Designing a minibinder against a phosphoribosyltransferase domain-containing protein from Bacillota

Target sequence: MKNKTVKTQELTNNGQDWLRVTLDGRDFDLPFKQIGDRKVAFLDISGQVDFIEQMADLLVEQIQETGLEFDTLLNPVAKSNALAHAIASRLMKTVNPALTSTVVARKSKPGEHHLVEADYKSVTTNGSQTLYLTDEEAKSLQGRSVLLVDDVYGAGGATKALEELLAKAGAKKAGHVVCAVEKQPDLPKDLIYLYELPSYPAQS

Starting binder sequence: MERRYRRLLREIRREFGRMMKDPRDYEMFENSWKYIRRAVRRAVEDGRKPKWKFRTPSGKRYVLRISRDGVSLRRLN

This is the structural model for those sequences.
Amino acid sequence: MKNKTVKTQELTNNGQDWLRVTLDGRDFDLPFKQIGDRKVAFLDISGQVDFIEQMADLLVEQIQETGLEFDTLLNPVAKSNALAHAIASRLMKTVNPALTSTVVARKSKPGEHHLVEADYKSVTTNGSQTLYLTDEEAKSLQGRSVLLVDDVYGAGGATKALEELLAKAGAKKAGHVVCAVEKQPDLPKDLIYLYELPSYPAQS
Amino acid sequence: MERRYRRLLREIRREFGRMMKDPRDYEMFENSWKYIRRAVRRAVEDGRKPKWKFRTPSGKRYVLRISRDGVSLRRLN
Repeated sequence: MKNKTVKTQELTNNGQDWLRVTLDGRDFDLPFKQIGDRKVAFLDISGQVDFIEQMADLLVEQIQETGLEFDTLLNPVAKSNALAHAIASRLMKTVNPALTSTVVARKSKPGEHHLVEADYKSVTTNGSQTLYLTDEEAKSLQGRSVLLVDDVYGAGGATKALEELLAKAGAKKAGHVVCAVEKQPDLPKDLIYLYELPSYPAQS
Repeated sequence: MERRYRRLLREIRREFGRMMKDPRDYEMFENSWKYIRRAVRRAVEDGRKPKWKFRTPSGKRYVLRISRDGVSLRRLN
């Protein structure tokens, strides 16, 4: 479910191509970058306080409009941590005062004791990645309804790993929220997002 | 359109004031006000009919429904 109020516009300034994302009348420009054989609009939310705040407001509004019910959030470390916090903080104050904690899936094995792991293939690292929950984190999720959060939906590998972690923990997926999707024909129907990231074949 | 927007907001504030006597519940309503304003704007301008389910600090559950023509706030428990 794409947000109906967010606008995007491709533009060129001084030889650099940009994707302009307009959130409630405020513009944020994402550079196009060459990654492999493609030129893609590149989203990096790390440290982007204002951008994260504006996106969290719109995502929370969209979540509230759906009437979706859930107990907590799960996001993968690290790029989505601030986004997940911004969303959770807003939801705690407006939808569910019991939402006082969330879970962050780990990319490093958490000591000697962990219950659950799930693998996925990462395009950026050209190899497999593993997501982990500690025994305590998995137990905290058992029987609960969990909203998945991430910054971008791409090939869906990280999403499948998060869903596997939920299943192993005995938790239910409530929904899935991201800032943006890589433009593609087959998006999951339960995905909540604000805008698309276009990509093009790289110049020959 | 501005007159209808302001009327719906007054109706919502009245309904929350009537239903939420616990100060913690009312504070949560106040925290929600910017999202309520946006939902009313979309109902008035786009014909949307938002439905918002939520829980309060006192343990009550509600559904808020907004349309171009009116609002309702109903307790579920």

All structures and binding effects described here are computed predictions, not experimental measurements.

The first round makes the substitution Y35F in the binder's second helix. When it is modeled, the complex with the target is greatly stabilized. Tyr35 hydrogen-bonds to the target's Asp57 and lies against Asp57, Val60, Glu61, Gln64 and Thr94. Phe35 gives up the hydrogen bond and the contacts with Glu61 and Gln64, keeps the rest and now meets Arg90. A hydroxyl has to shed water to enter an interface, and my inference is that this one does not repay the cost, so a plain ring suits the surface around the target's Val60 and Thr94 better. The Y35F design becomes the template, the best design so far and the base for further changes.

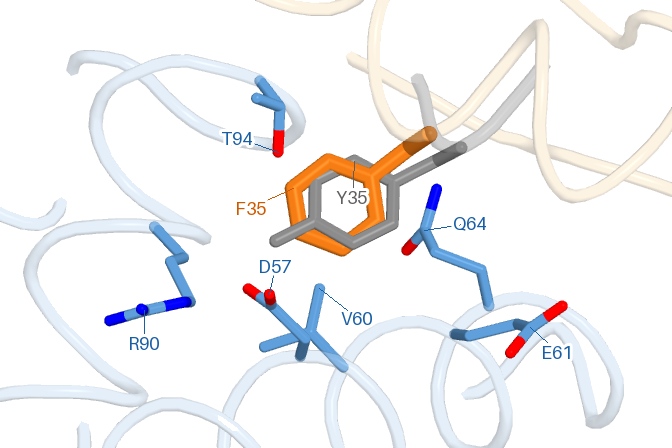
Y35F, with the old side chain in gray, the new one in orange and the target's Asp57, Val60, Glu61, Gln64, Arg90 and Thr94 in blue. These views use one predicted model apiece and draw its polar contacts as dashes; the text counts only contacts that most of the models share.

The next round combines R38M and R42K in the second helix with R48K in the following loop. If these are applied, binding is predicted to go down. The binder's Arg38 and Arg42 each form salt bridges with the target's Asp24 and Glu61. Met38 offers only uncharged contact with Leu58 and Glu61, while Lys42 pairs with Glu61 and Glu65 but leaves Asp24 and Thr5. Lys48 sits near the like charge of the target's Lys4, which Arg48 only grazes. Abandoning Asp24 is a plausible cause, though the substitutions cannot be judged separately. The template stays.

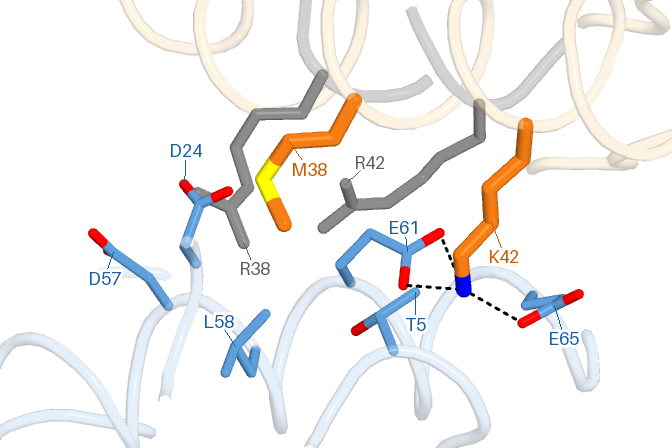
R42K and R38M near the target's Thr5, Asp24, Asp57, Leu58, Glu61 and Glu65.

Round three puts G17K in the first helix. After this substitution, the modeled binder holds the target about as tightly as the template does. Neither glycine nor lysine makes a lasting contact with the target from here, so the added charge has no evident partner. Gly17 is kept.

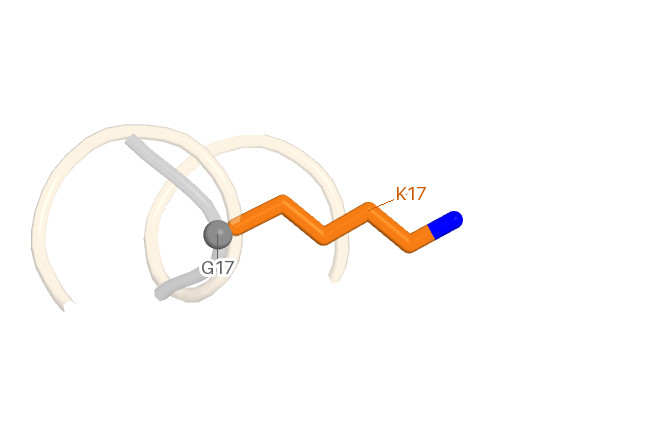
G17K, with no target residue near enough to be drawn.

Round four reverses a charge in the second helix with K34E. This variant loses a great deal of predicted affinity. The binder's Lys34 forms a salt bridge with the target's Asp57, despite lying near the positive Arg90. With glutamate there, the binder cannot be placed reliably on the target, so there are no new contacts to read. Most likely an attraction to Asp57 has become a repulsion, for which Arg90 does not compensate. Lys34 stays.

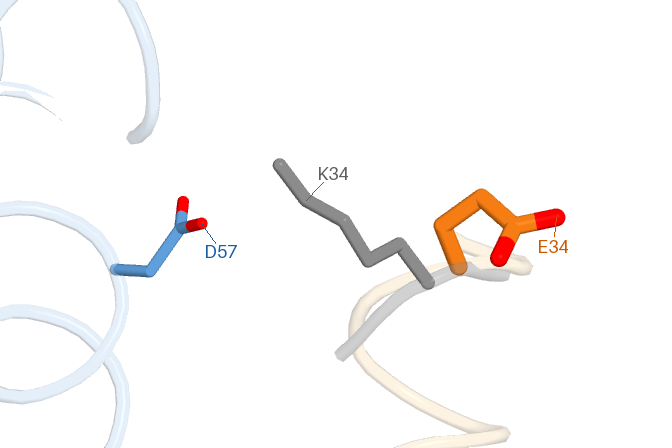
K34E beside the target's Asp57.

Round five brings together M28R and S32L in the second helix and R48V in the loop. When they are modeled, the complex is strongly destabilized. The binder's Met28 rests against the target's Thr94, Val95 and Pro97. Arg28 instead hydrogen-bonds to the backbone of Met92 and Lys93, and keeps Thr94 but leaves Val95 and Pro97. Leu32 touches Thr94 just as Ser32 does, and Val48 lacks even the glancing target contacts of Arg48. I suspect the loss of nonpolar cover over Val95 and Pro97, but the other changes may contribute. None is kept.

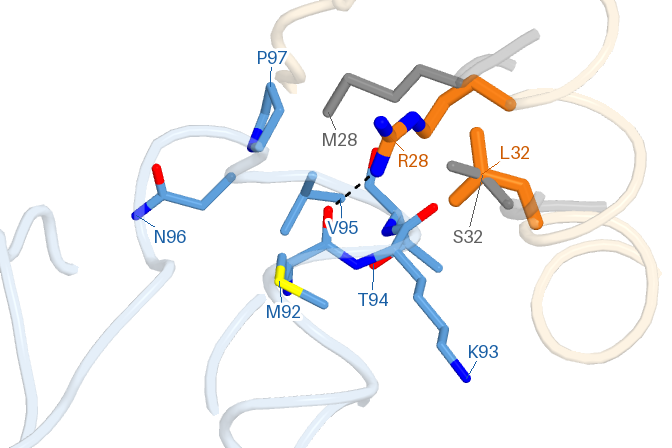
M28R and S32L beside the target's stretch from Met92 to Pro97.

Round six makes R55Y in the binder's first strand. If it is applied, binding is expected to go up. Both residues make a backbone-to-backbone hydrogen bond with the target's Val95, and the tyrosine drops the arginine's contact with Asn96. Elsewhere, the binder's Met28 gains contact with the target's Lys93, while the binder's Lys53 loses a salt bridge to Glu69. These shifts do not clearly explain the gain, although tyrosine favors strand geometry and might steady the backbone pairing. The template now carries Y35F and R55Y.

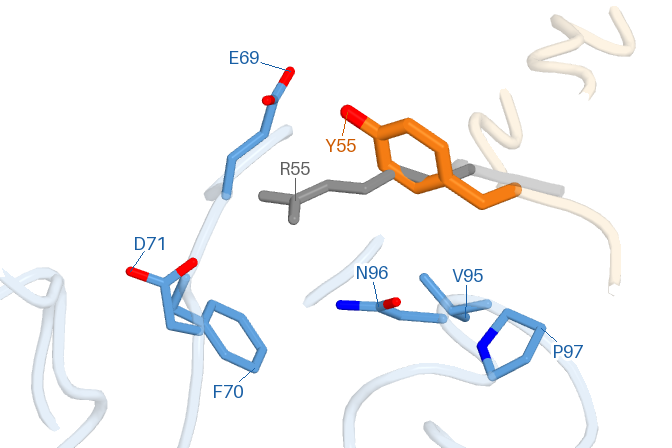
R55Y near the target's Glu69, Phe70, Asp71, Val95, Asn96 and Pro97.

Round seven tries R48D in the loop with W52L and K53L in the first strand. After these, the binder is predicted to hold the target far more loosely than the template does. In the template, Arg48 touches the target's Lys4 and forms a salt bridge with Glu65. Trp52 covers the target's Gln64, Thr94 and Val95 and hydrogen-bonds to the Thr94 backbone, and the backbone of the binder's Lys53 bonds to Gln64. The variant has no trustworthy bound arrangement. An acid facing Glu65, a lost aromatic ring and a lost lysine could each be responsible. The template is unchanged.

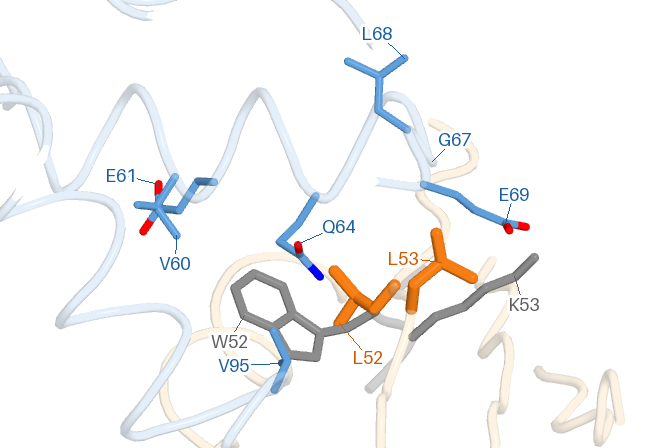
K53L and W52L near the target's Val60, Glu61, Gln64, Gly67, Leu68, Glu69 and Val95.

Round eight combines Y26F, F35Y and K53V. The variant suffers a large drop in predicted affinity. Position 26, in the second helix, stays off the target with either ring. Tyr35 keeps the phenylalanine's contacts and adds hydrogen bonds to the target's Asp57 and Arg90. Val53 loses the backbone hydrogen bond to the target's Gln64 and only brushes Gly67, Glu69 and Val95. The result agrees with the earlier preference for Phe35, without isolating it, and shows that added hydrogen bonds do not guarantee a better design. All three are discarded.

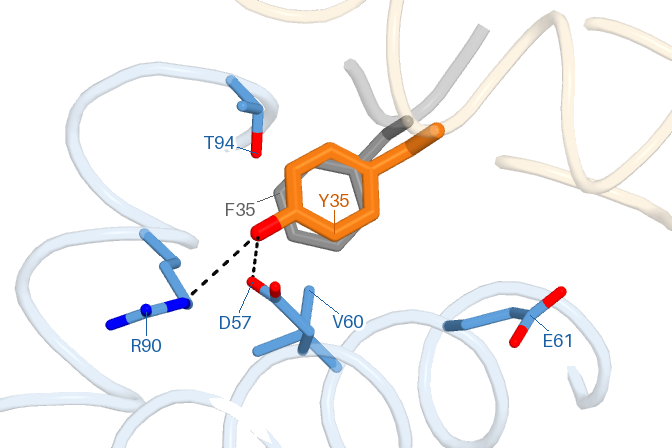
F35Y among the target's Asp57, Val60, Glu61, Arg90 and Thr94.

Round nine makes M28L alone. When it is modeled, the complex is markedly destabilized. The template's Met28 spans the target's Lys93, Thr94, Val95 and Pro97, whereas Leu28 reaches only Thr94 and Pro97. The binder's Asn31 and Ser32 gain hydrogen bonds to the target backbone, but these do not make up the difference. Both leucine and the earlier arginine lose Val95, which suggests that this spot needs a side chain that is long and flexible as well as nonpolar. Met28 stays.

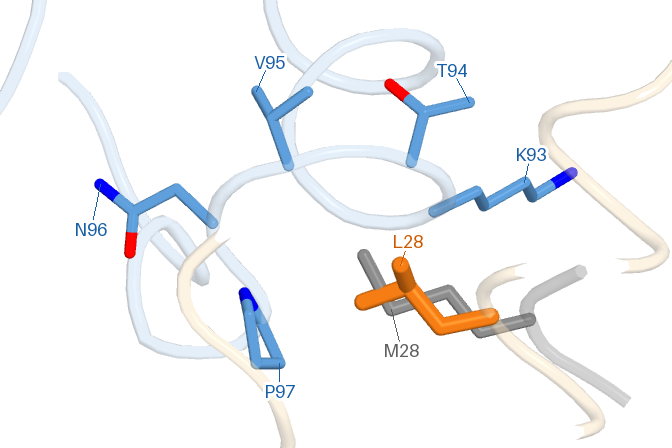
M28L against the target's stretch from Lys93 to Pro97.

Round ten takes K53V by itself. If it is applied, computed binding goes down sharply. The backbone hydrogen bond from the binder's position 53 to the target's Gln64 disappears, and valine only skims Gln64 and Val95. Since valine has the same backbone groups, the strand presumably sits differently, and it also loses a positive charge near the target's Glu69. This substitution alone could account for the drop in round eight. Lys53 is retained.

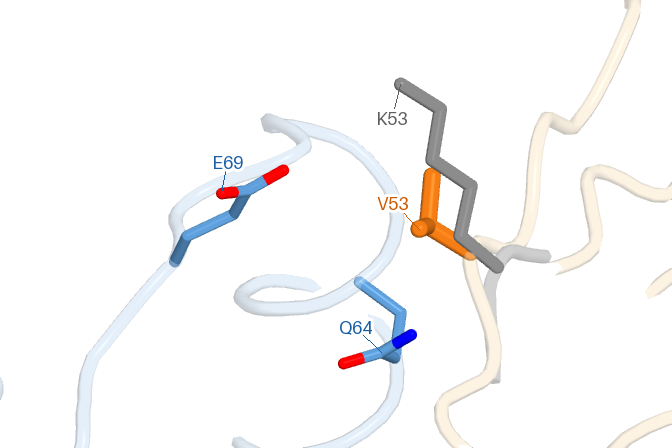
K53V near the target's Gln64 and Glu69.

Round eleven combines M28L, F35Y and, in the first strand, P50F. After these, the modeled binder grips the target much more loosely than the template does. Leu28 again leaves the target's Lys93 and Val95, and Tyr35 again hydrogen-bonds to Asp57 and Arg90. Phe50 reaches the target's Glu65, where Pro50 has no persistent contact, while the binder's Lys53 loses its backbone bond to Gln64. With two substitutions that are unfavorable on their own, the result says little about Phe50. The template stands.

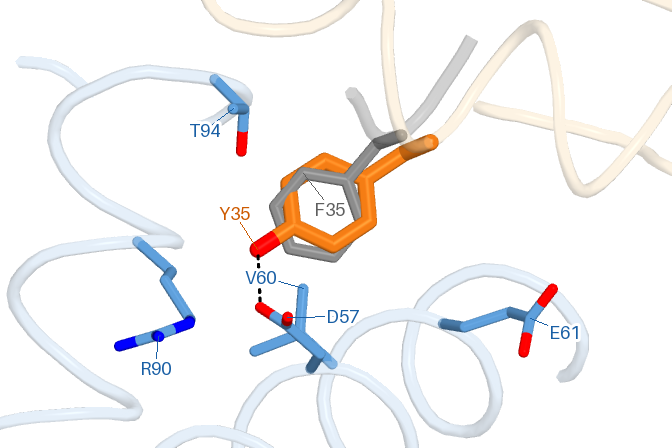
F35Y with the target's Asp57, Val60, Glu61, Arg90 and Thr94.

Round twelve makes R48Q in the loop. This variant loses predicted affinity. The binder's Arg48 touches the target's Lys4 and pairs with Glu65, while the neutral, shorter Gln48 only grazes Thr5. Losing the salt bridge is the likely cost. Charge may not be the whole story, since lysine here also belonged to a weaker predicted design, albeit alongside other changes. Arg48 stays.

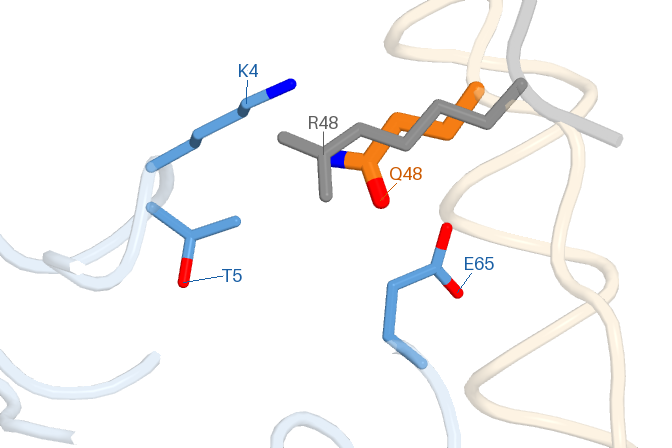
R48Q near the target's Lys4, Thr5 and Glu65.

Round thirteen makes K34L. When it is modeled, the complex is destabilized. Leu34 relieves the like-charge approach to the target's Arg90, but loses the salt bridge to Asp57 and scarcely reaches that residue. The binder's Arg38 takes up Asp57 and lets go of its bridge to Glu61, and Arg48 loses its bridge to Glu65. Removing the charge at position 34 costs less than reversing it did, which fits Asp57 needing a positive partner there. Lys34 is kept.

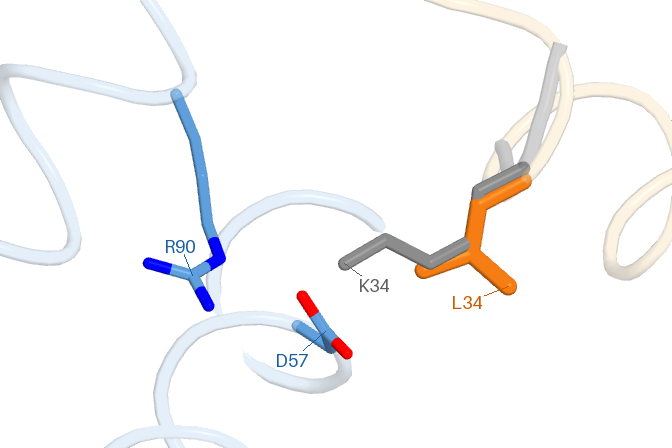
K34L near the target's Asp57 and Arg90.

Round fourteen changes the first strand with P50F, W52F and F54Y. If these are applied, binding is predicted to go up. Phe50 lies across the target's Glu61, Gln64 and Glu65, a helical surface that proline leaves uncovered. Phe52 keeps Gln64 but gives up the tryptophan's contacts with Thr94 and Val95, including its hydrogen bond. Tyr54 meets the target's Val95 as Phe54 does. The binder's Lys53 loses its backbone bond to Gln64, but Lys51 now pairs backbone to backbone with that residue, and Arg48 gains a hydrogen bond to the target's Thr5. The strand appears to settle into a new fit along the target's helix, though no single substitution can take the credit. All three join the template.

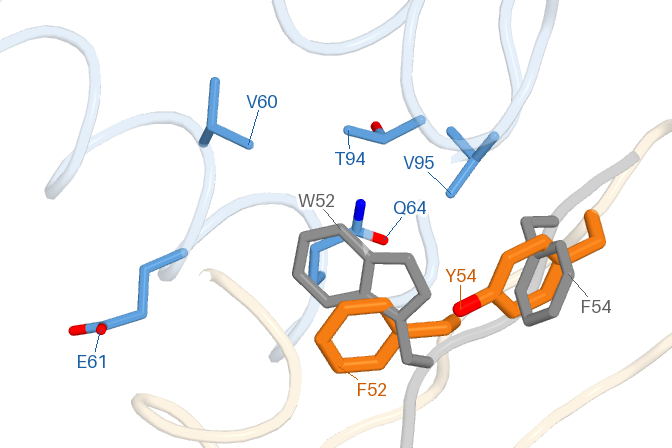
W52F and F54Y near the target's Val60, Glu61, Gln64, Thr94 and Val95.

Round fifteen combines N31Y in the second helix, K49D in the loop and F52I in the strand. After these, the binder is expected to hold the target more loosely than the template does. Position 31 stays at the fringe of the target's Lys93 and Thr94, and position 49 at the fringe of Glu65. Ile52 still touches the target's Gln64, but the binder's Phe50 loses its contact there. A branched side chain may support the neighboring ring less well, or Asp49 may be repelled by Glu65, and the contacts do not settle which. None is carried forward.

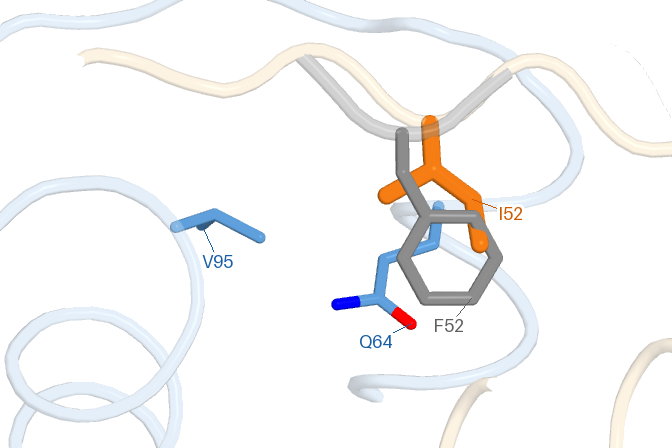
F52I near the target's Gln64 and Val95.

Round sixteen makes K51L in the first strand. This variant keeps roughly the same predicted affinity. Leu51, like Lys51, bonds backbone to backbone with the target's Gln64 and lies against Gly67, so the position seems to work mainly through its main chain. The template keeps Lys51.

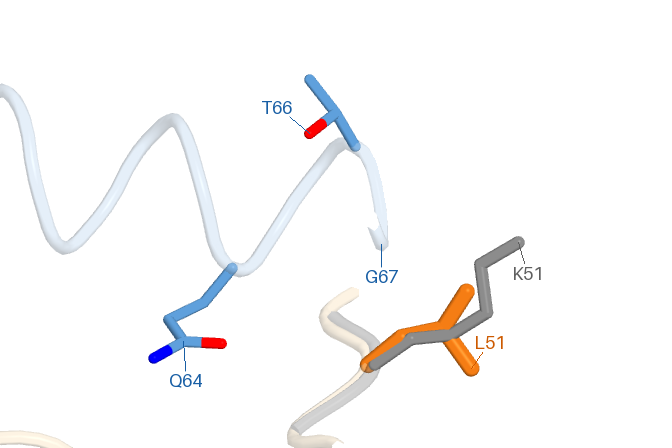
K51L beside the target's Gln64, Thr66 and Gly67.

The best design is the one from round fourteen, carrying Y35F, P50F, W52F, F54Y and R55Y. It is predicted to bind far better than the starting design, with a confidently modeled interface.

Final binder sequence: MERRYRRLLREIRREFGRMMKDPRDYEMFENSWKFIRRAVRRAVEDGRKFKFKYYTPSGKRYVLRISRDGVSLRRLN

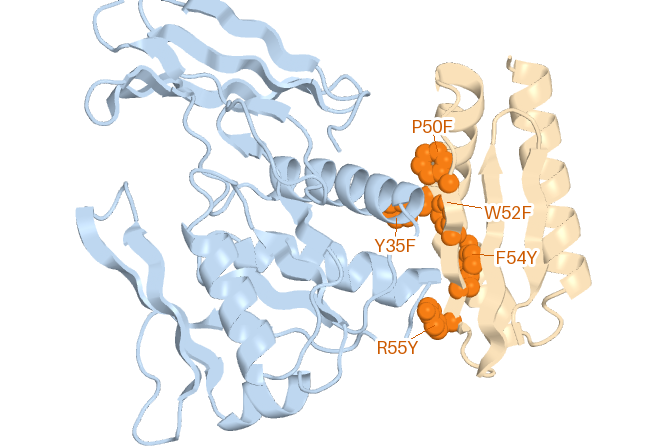
The whole final complex, with the target in pale blue, the binder in pale orange and the side chains that differ from the start as orange spheres.

For this target, the predictions favor nonpolar contacts flanked by positive charges. On the binder's second helix, they favor a flexible methionine at 28 over the target's Thr94, Val95 and Pro97, and a phenylalanine at 35 against Val60 and Thr94. The target's acidic residues are best met by the binder's Lys34 at Asp57, Arg38 and Arg42 at Asp24 and Glu61, Arg48 at Glu61 and Glu65, and Lys53 at Glu69, which Arg61 also reaches. The support for Arg38 and Arg42 comes only from a combined change.

Along the first strand, the predictions favor Phe50, Phe52 and Tyr54 as a set, covering the target's Glu61, Gln64, Glu65 and Val95, together with tyrosine at 55. Backbone hydrogen bonds from binder positions 51 and 55 to the target's Gln64 and Val95 hold this strand in place, and positions 17 and 51 tolerate the substitutions tried. The predictions argue against leucine at 28, a hydroxyl on the ring at 35, valine at 53, and removing the positive charge at 34 or 48, with charge reversal at 34 especially costly.